Engineer: The target is UDP-N-acetylglucosamine kinase from Lactobacillus helveticus, and the site is a largely helical patch of its surface. The binder is an antibody Fv.

Target sequence: MPILYIFAGVNGAGKSTLTQSQFNKVITYKVNADEISRRNGWDWHDDSKNLSAMRIARNELQEHLERRETCSFETTLAAHAKTYMKILNYAKNKGFKLYLLYVGLSSAELAIKRVKSRVTNGGHGVTEKMIIKRYDRSLNMLYELISEFDFVSLYDNSGDSLVRIYQRIGNM

Starting Fv: VH: QITLKESGPTLVKPTQTLTLTCTFSGFSFSTGFPRVSWIRQPPGKALEWLASIRGVDYKYYNPSLKSRLTVTKDTSKNQVVLTMTNMDPVDTATYYCARVRFGRFAYWGQGTLVTVSS VL: DIQMTQSPSSLSTSVGDRVTITCRASQDIYIFLAWYQQKPGKAPKLLIYDADDLQSGVASRFSGSGSGTDFTFTISSLQPEDVATYFCQQYDDTPRTFGQGTKLEIK

A model of the two together, with the target as the first chain:
């Protein structure tokens, strides 16, 4: 039975802690639009390049789904609902189990603090309003999509370590 | 077969507190994270979003009205309750509750007209 | 708040005619725009979401287009049952805001 793993959370939430965990170590095929951008030397400020990276990621993911290959897709869950529903519906039609692993923060204020720390260390600038908007969009997308998954694991990374705060196995 | 229905007083005097109840069926707060919103429409005017609540007791308020609004839920009764304080004649409107999907209002109650006058 | 400016405010045309209504956002909302139909004394009905996607069960004569700040709603061939007020709604940012509406009538 092939599995599609969705590793999700806003920038600064600490998805890397989860994606470098035991789940991700056994997954051969990993799709990440940010990795595609980095491999191509593309600037995150360039909206046309961000769209290109997402298209390439979608195409890579589509190939793995077509071949029924267990794979992972890393995302903020802040893209369009249509994008996610198309991916999930196609994977279901190909016989995949759908696993969601989401890393969250307790507040948008903490997300602001974590993103600002990255900017201070030479990262890019993002307005506080934009950080709040992406935090809210990602969380609302989680709530809309959570019932589509066969397995759900939610984590809180507000403190010093990653803590699992919710888990659902099966169609409950 | 999602349905929602608003109930409460149709006439309120200035300064009084309005309490409206939305009773819904076809979904439950106990089996997911559904979002229910309150929206009002003054006669002949645009709709105005008031407040929202999710099954995880996550609440949002329109900033322009935040100090006057409280939204609560009763999961066992499939109800959402809106309280609006210090009513004024300009608050005369049809009040709707609606189920939200992906930021838009997919399912609406029939609405209830609330008139604020002496 | 994102202001939604809708035009025209009213429109009178004939059965079978093409109807076009526009909606402009005060800032870029990408495609996060919905269109509703509201008949007198009734609740709004969602017709179009994400600027151009048809809601399930809605007739194919209804369509939408646009992105960014400028959006268009079209009825390809007006039917008698289409007499209503039509309005847009943005869901890019909080608070969710609505256009003032376009009242559509038949000559």
């Amino acid at each position: 039975m092939p599995i599609l793993y969705i590793f999700a959370g806003v920038n600064g939430a600490g998805k890397s802690t989860l994606t470098q965990s035991q789940f991700n170590k056994v997954i051969t095929y990993k799709v990440n639009a940010d990795e595609i951008s980095r491999r191509n030397g593309w600037d995150w400020h360039d909206d046309s390049k961000n769209l290109s990276a997402m298209r390439i990621a979608r195409n890579e993911l589509q190939e793995h789904l077509e071949r029924r290959e267990t794979c992972s897709f890393e995302t903020t869950l802040a893209a369009h609902a249509k994008t996610y529903m198309k991916i999930l519906n196609y994977a279901k039609n190909k016989g995949f189990k759908l696993y969601l692993l989401y890393v969250g923060l307790s507040s948008a204020e903490l997300a602001i603090k974590r993103v600002k720390s990255r900017v201070t260390n030479g990262g890019h600038g993002v307005t506080e309003k934009m950080i709040i908007k992406r935090y809210d969009r990602s969380l609302n997308m989680l709530y809309e999509l959570i019932s589509e998954f066969d397995f759900v694991s939610l984590y809180d990374n507000s403190g010093d370590s990653l803590v699992r705060i919710y888990q659902r196995i099966g169609n409950m | 077969q999602i349905t929602l229905k608003e109930s409460g007083p149709t006439l309120v005097k200035p300064t009084q507190t309005l309490t409206l109840t939305c009773t819904f069926s076809g979904f439950s707060f106990s089996t997911g994270f559904p979002r229910v919103s309150w929206i009002r429409q003054p006669p002949g005017k645009a709709l105005e979003w008031l407040a929202s609540i999710r099954g995880v007791d996550y609440k949002y308020y329109n900033p322009s009205l935040k100090s006057r609004l409280t939204v609560t839920k009763d999961t066992s009764k499939n109800q959402v309750v809106l309280t609006m304080t210090n009513m004024d004649p300009v608050d005369t409107a049809t009040y709707y509750c609606a189920r939200v999907r992906f930021g838009r209002f997919a399912y609406w109650g029939q609405g209830t007209l609330v008139t604020v006058s002496s | 708040d994102i202001q939604m400016t809708q035009s025209p405010s009213s429109l009178s045309t004939s059965v079978g005619d093409r109807v076009t209504i526009t909606c402009r956002a005060s800032q870029d909302i990408y495609i996060f725009l919905a269109w509703y139909q509201q008949k007198p004394g009734k609740a709004p009905k969602l017709l179009i979401y994400d600027a151009d996607d048809l809601q399930s069960g809605v007739a194919s004569r209804f369509s939408g287009s646009g992105s960014g700040t400028d959006f268009t709603f079209t009825i390809s061939s007006l039917q008698p049952e289409d007499v209503a007020t039509y309005f847009c709604q943005q869901y890019d940012d909080t608070p969710r805001t609505f256009g003032q509406g376009t009242k559509l009538e038949i000559k």

How should I read the comparisons?

Analyst: The structures are computed rather than measured, as is every verdict on whether a replacement strengthens, weakens or maintains binding. Each mutant is made from the incumbent, the best design so far, and compared with it. Binder residues carry HC or LC for the heavy or light chain, and all others belong to the target. Numbering runs sequentially along each chain.

Engineer: What does HC Arg101Lys do in CDR-H3?

Analyst: It is predicted to impair binding severely. HC Arg101 forms a salt bridge with target Glu144, whereas the lysine mutant cannot be placed reliably on the target. Since lysine keeps the charge, arginine's longer reach or broad guanidinium group probably matters.

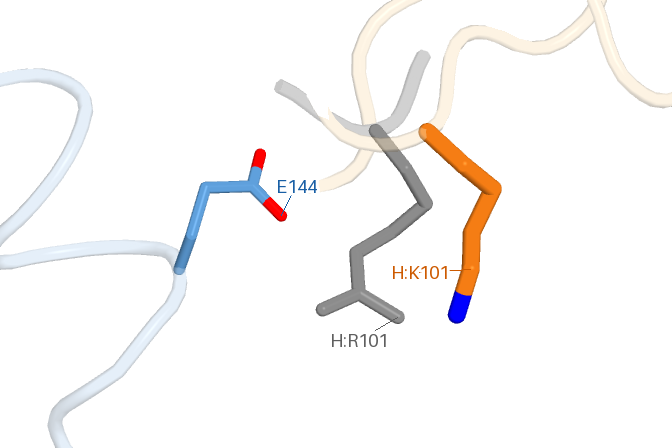
HC Arg101Lys beside target Glu144, with the old side chain in gray, the new one in orange and the target residue in blue. Here and below, any dashes link polar atoms that lie close in one sampled model; the discussion ignores those that don't recur across predictions.

Engineer: And LC Ile31Phe, in CDR-L1?

Analyst: This mutant is a poorer predicted binder. The isoleucine rests against target His80, a loop residue. Phenylalanine may be too bulky there, but the modelled complex is too uncertain to show it.

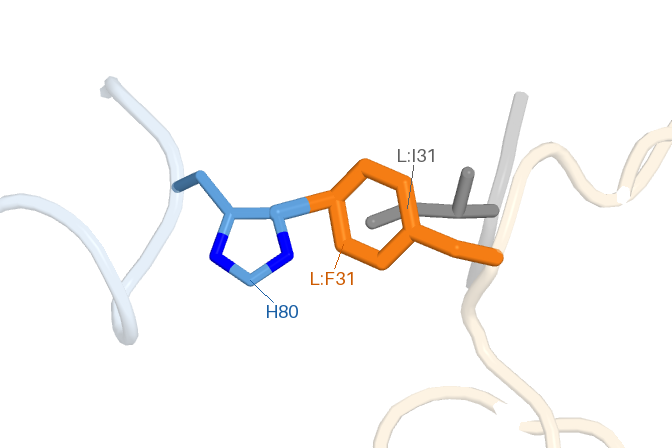
LC Ile31Phe with target His80.

Engineer: How does HC Val56Leu fare in CDR-H2?

Analyst: The predicted effect is negative. Either side chain packs against target Tyr143, but in the mutant HC Arg54 loses its hydrogen bond to target Asn140, while LC Phe32 gains contact with target Arg137. The longer leucine may disturb its CDR-H2 neighbour at a cost the new contact does not repay.

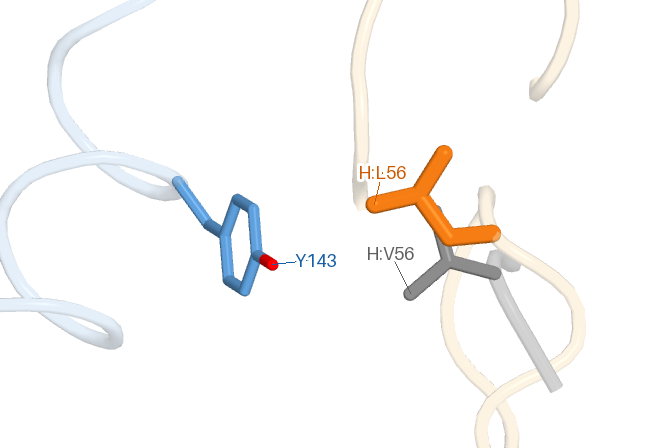
HC Val56Leu with target Tyr143.

Engineer: What about LC Asp92Tyr, in CDR-L3?

Analyst: It is predicted to be highly damaging. The aspartate forms salt bridges with target Lys133 and Arg137, and no dependable binding pose emerges with tyrosine. A large neutral ring is presumably a poor substitute for a compact negative charge beside these basic residues.

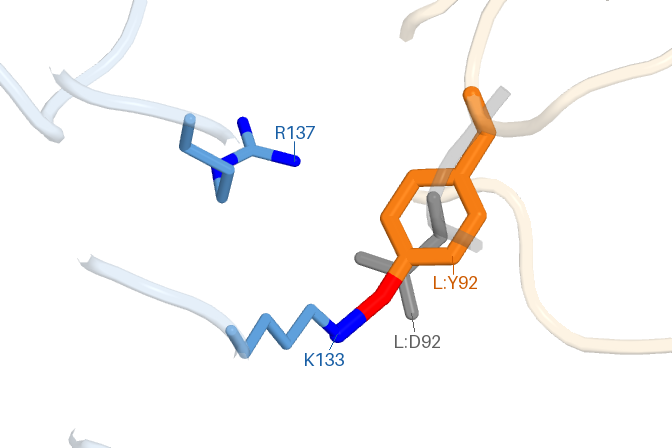
LC Asp92Tyr with target Lys133 and Arg137.

Engineer: What happens with HC Tyr60Asn, in CDR-H2?

Analyst: It is predicted to improve binding, and this mutant becomes the incumbent. The tyrosine only grazes target Asn140, and the asparagine makes no lasting contact with the target. Nearby, however, HC Tyr58 gains a hydrogen bond to Asn140 and packing against Tyr143. The benefit seems indirect: removing a bulky ring may let its neighbour settle onto the helix.

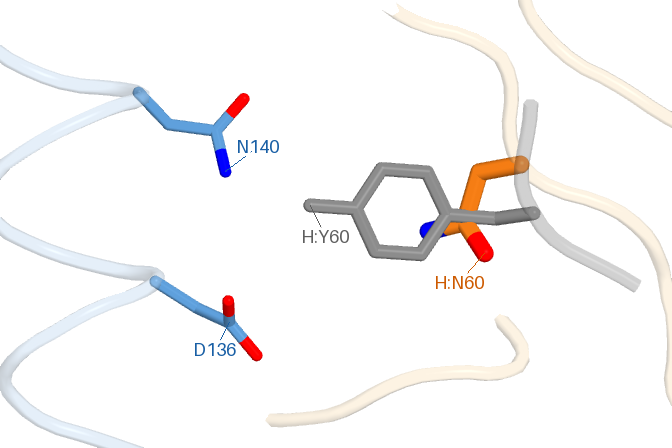
HC Tyr60Asn with target Asp136 and Asn140.

Engineer: With that carried forward, how does HC Arg101His compare?

Analyst: It is a poorer predicted binder. In this incumbent, the arginine both pairs with the charge of target Glu144 and hydrogen-bonds to its backbone. Histidine, shorter and usually neutral, hardly reaches that glutamate. Together with the lysine result, this suggests that the position needs arginine's shape as well as its charge.

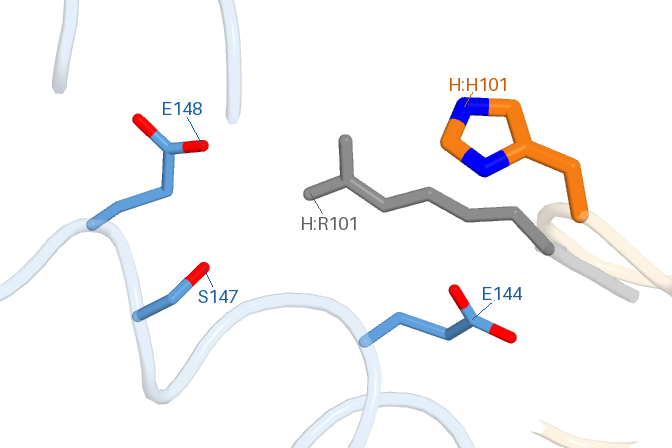
HC Arg101His with target Glu144, Ser147 and Glu148.

Engineer: Suppose LC Ile31Tyr and LC Asp92Gln come together.

Analyst: The predicted effect is strongly negative. The isoleucine's packing against target His80 and the aspartate's salt bridges to Lys133 and Arg137 are both at stake, and the mutant has no trustworthy pose. An aromatic ring at LC 31 and lost charge at LC 92 each echo an earlier setback, but their shares here cannot be separated.

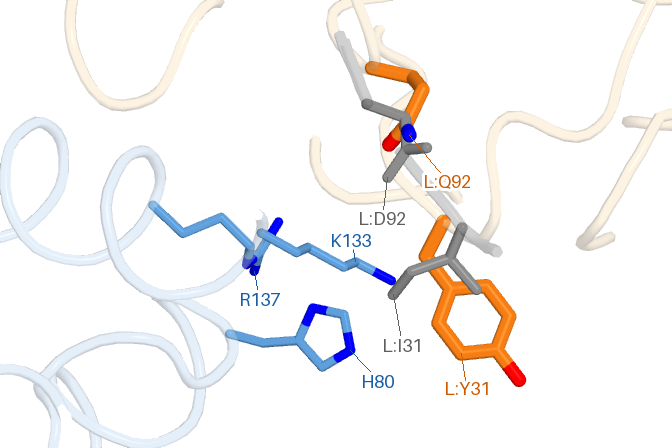
LC Ile31Tyr and LC Asp92Gln with target His80, Lys133 and Arg137.

Engineer: What about HC Phe102Leu in CDR-H3, with LC Phe32Tyr in CDR-L1?

Analyst: The pair is predicted to impair binding. HC Phe102 lies against a mostly hydrophobic patch of target Ala81, Met85, Met141, Glu144 and Leu145. Leucine retains Ala81 and Glu144, including a backbone hydrogen bond to the latter, but loses the methionines and Leu145.

LC Tyr32 keeps the packing against target His80 and adds a hydrogen bond to it. Meanwhile, LC Ile31 shifts from His80 to Lys82, and LC Asp92 gains a backbone hydrogen bond to Arg137. The lost hydrophobic packing plausibly outweighs these gains, though neither replacement is isolated.

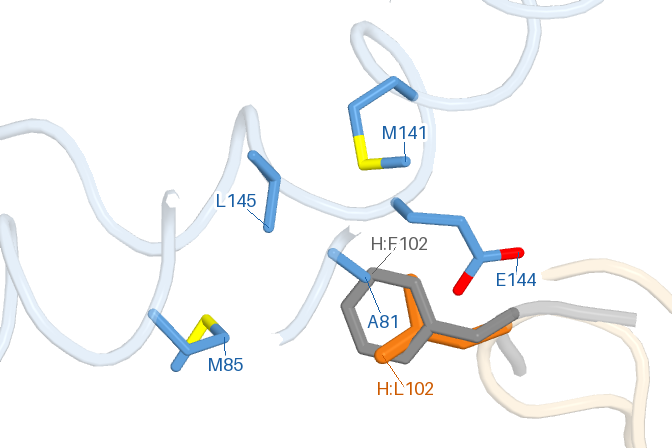
HC Phe102Leu with target Ala81, Met85, Met141, Glu144 and Leu145.

Engineer: How does HC Arg54Tyr do in CDR-H2?

Analyst: It gives a far poorer predicted binder. The arginine hydrogen-bonds to target Asn140, lies against Tyr143 and forms a salt bridge with Glu144. The mutant's placement is uncertain, but a rigid, neutral tyrosine seems unlikely to cover all those roles.

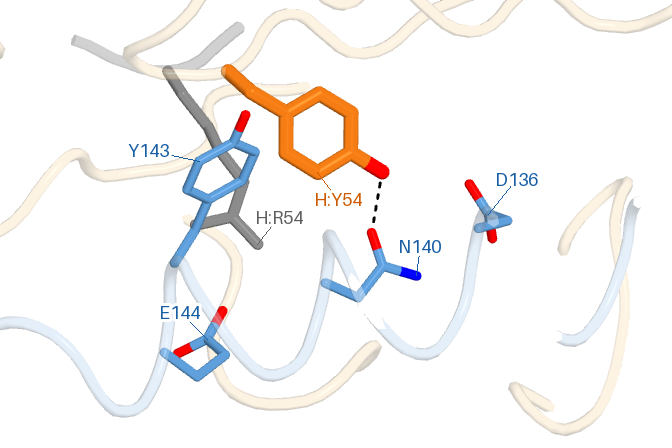
HC Arg54Tyr with target Asp136, Asn140, Tyr143 and Glu144.

Engineer: And HC Ser30Ala with HC Arg35Leu, both in CDR-H1?

Analyst: Together they are predicted to be advantageous, and both enter the incumbent. Neither serine nor alanine at HC 30 keeps steady contact with the target. HC Arg35 hydrogen-bonds to target Asn140, whereas leucine merely brushes Asn140 and Glu144.

Other contacts disappear too: HC Tyr58 with Tyr143, HC Arg101 with the Glu144 backbone, and HC Phe102 with Met85. The contacts therefore do not explain the gain, and neither replacement can take the credit alone.

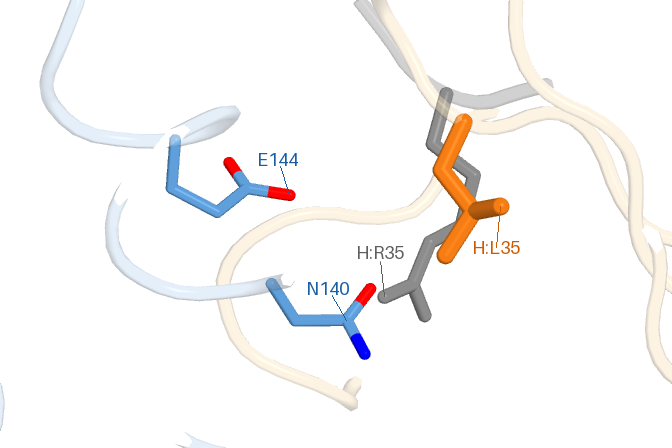
HC Arg35Leu with target Asn140 and Glu144.

Engineer: What comes of HC Phe102Met together with LC Asp93Gln in CDR-L3?

Analyst: They are predicted to impair binding greatly. Methionine still touches target Ala81 and Glu144 but gives up the ring's contacts with Met141 and Leu145. LC Asp93 has only a glancing contact with target Lys129, and glutamine has no persistent partner. Thinner coverage of the hydrophobic patch is a likely cause, although removing the light-chain charge may contribute.

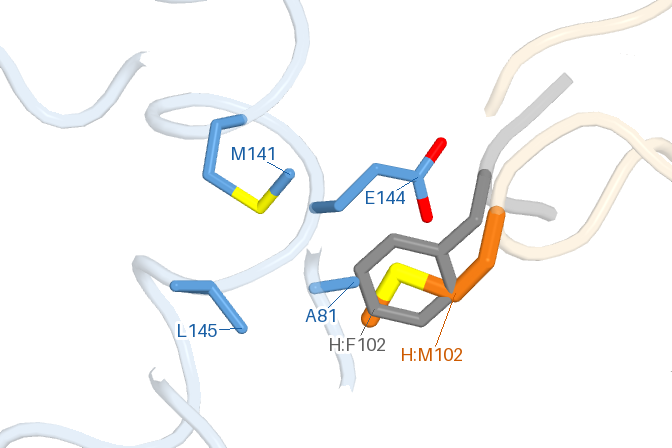
HC Phe102Met with target Ala81, Met141, Glu144 and Leu145.

Engineer: What about LC Phe32Met?

Analyst: The predicted effect is positive, making this the new incumbent. Phenylalanine here packs against target His80 and Arg137. Methionine keeps only His80, while LC Asp93 gains packing against target Lys133. A flexible side chain may let the light chain sit more comfortably, even though that residue itself touches less of the target.

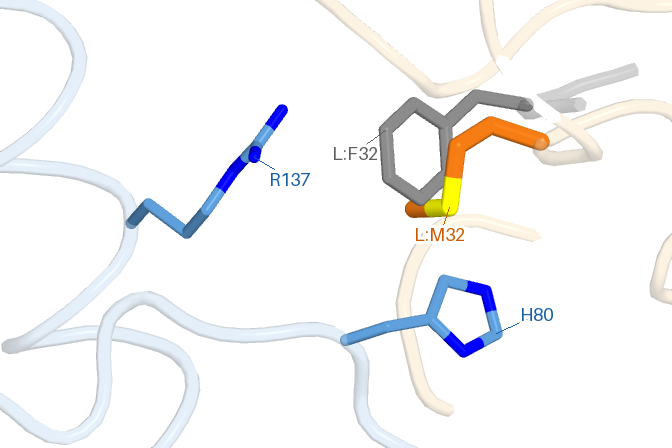
LC Phe32Met with target His80 and Arg137.

Engineer: How does LC Asp53Gln fare in CDR-L2?

Analyst: It is predicted to be tolerated, with binding about unchanged, so the incumbent keeps its aspartate. That residue forms a salt bridge with target Lys82, while glutamine makes no stable contact. The bridge apparently adds little, perhaps because pairing the charges barely repays the cost of displacing their water.

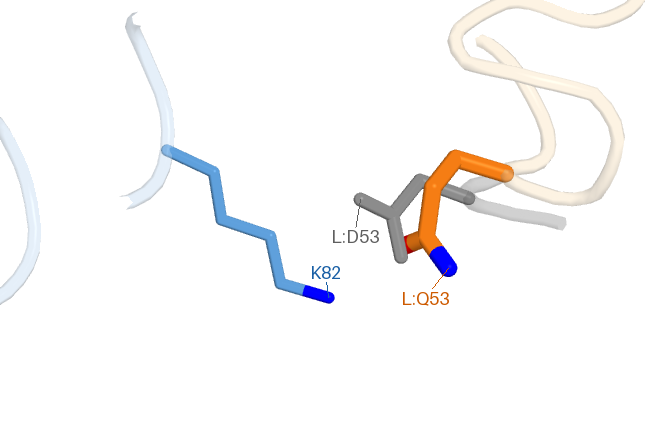
LC Asp53Gln with target Lys82.

Engineer: And HC Phe102Ile?

Analyst: It is predicted to be damaging. In this incumbent the ring reaches target Ala81, Met85, Met141, Glu144 and Leu145, but isoleucine retains only Ala81 and Glu144. This replacement stands alone and repeats the pattern of leucine and methionine, supporting the inference that the patch needs the breadth of a ring as well as hydrophobicity.

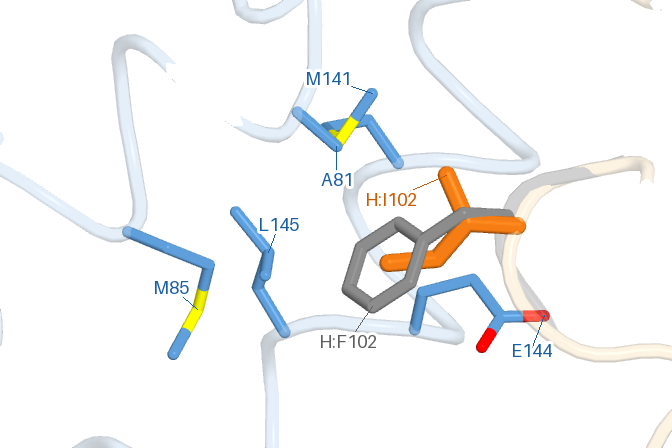
HC Phe102Ile with target Ala81, Met85, Met141, Glu144 and Leu145.

Engineer: What does HC Arg54Met do?

Analyst: The mutant is a much poorer predicted binder. Methionine preserves the packing against target Tyr143 but loses the hydrogen bond to Asn140 and the salt bridge with Glu144. HC Tyr58 also loses its hydrogen bond and packing with Asn140, and LC Asp93 parts from Lys133. Arginine's charged tip thus appears to support the surrounding interface as well as making its own contacts.

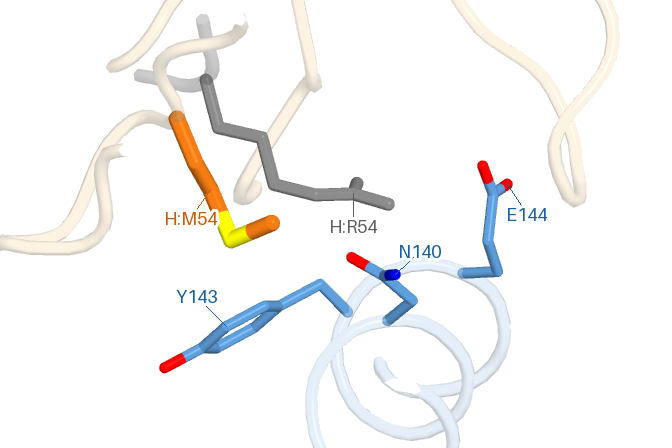
HC Arg54Met with target Asn140, Tyr143 and Glu144.

Engineer: What about HC Arg54His together with LC Asp50Leu in CDR-L2?

Analyst: The predicted effect is sharply negative. In the incumbent, HC Arg54 engages target Asn140, Tyr143 and Glu144, while LC Asp50 only skims Lys82. The mutant yields no reliable arrangement to compare. Losing the arginine is the likelier cause, given the tyrosine and methionine results, but the pair does not isolate it.

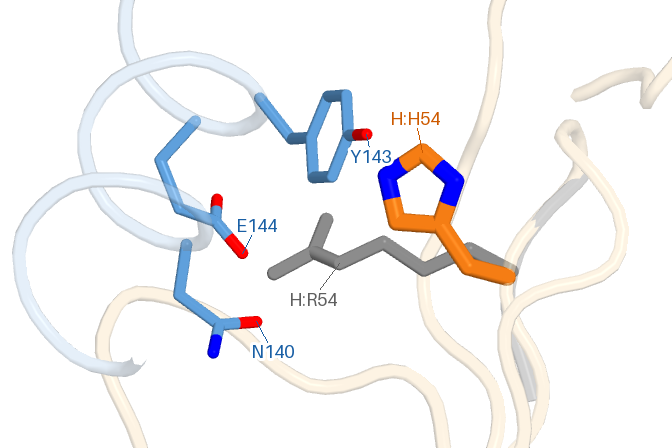
HC Arg54His, laid onto the earlier design's pose, with target Asn140, Tyr143 and Glu144.

Engineer: Which design is best overall?

Analyst: The one carrying HC Ser30Ala, HC Arg35Leu, HC Tyr60Asn and LC Phe32Met. It is a far better predicted binder than the starting Fv, with moderate confidence in its modelled interface.

Its sequence: VH: QITLKESGPTLVKPTQTLTLTCTFSGFSFATGFPLVSWIRQPPGKALEWLASIRGVDYKNYNPSLKSRLTVTKDTSKNQVVLTMTNMDPVDTATYYCARVRFGRFAYWGQGTLVTVSS VL: DIQMTQSPSSLSTSVGDRVTITCRASQDIYIMLAWYQQKPGKAPKLLIYDADDLQSGVASRFSGSGSGTDFTFTISSLQPEDVATYFCQQYDDTPRTFGQGTKLEIK

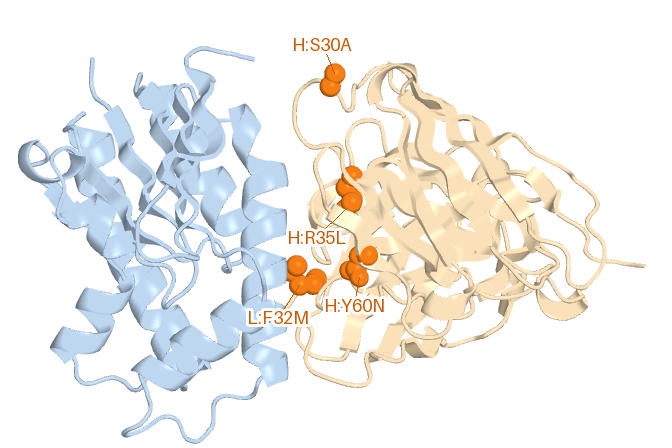
The whole final complex, with the target in pale blue, the binder in pale orange and side chains that differ from the start as orange spheres.

Engineer: So what does this target want from a binder?

Analyst: The predictions favor arginines at HC 54 and HC 101 around target Glu144, with HC Arg54 also engaging Asn140 and Tyr143. They favor phenylalanine at HC 102 to cover Ala81, Met85, Met141 and Leu145, and aspartate at LC 92 to meet Lys133 and Arg137.

Around that core, they prefer compact valine at HC 56, isoleucine at LC 31, and flexible methionine at LC 32 against target His80. Asparagine at HC 60 may help by leaving HC Tyr58 room, and HC Ala30 with HC Leu35 is favored as a pair. The charge at LC 53 appears optional.

They argue against replacing either core arginine, even with lysine at HC 101, trading the HC 102 ring for a nonaromatic side chain, neutralizing LC 92, or adding bulk at HC 56 or LC 31.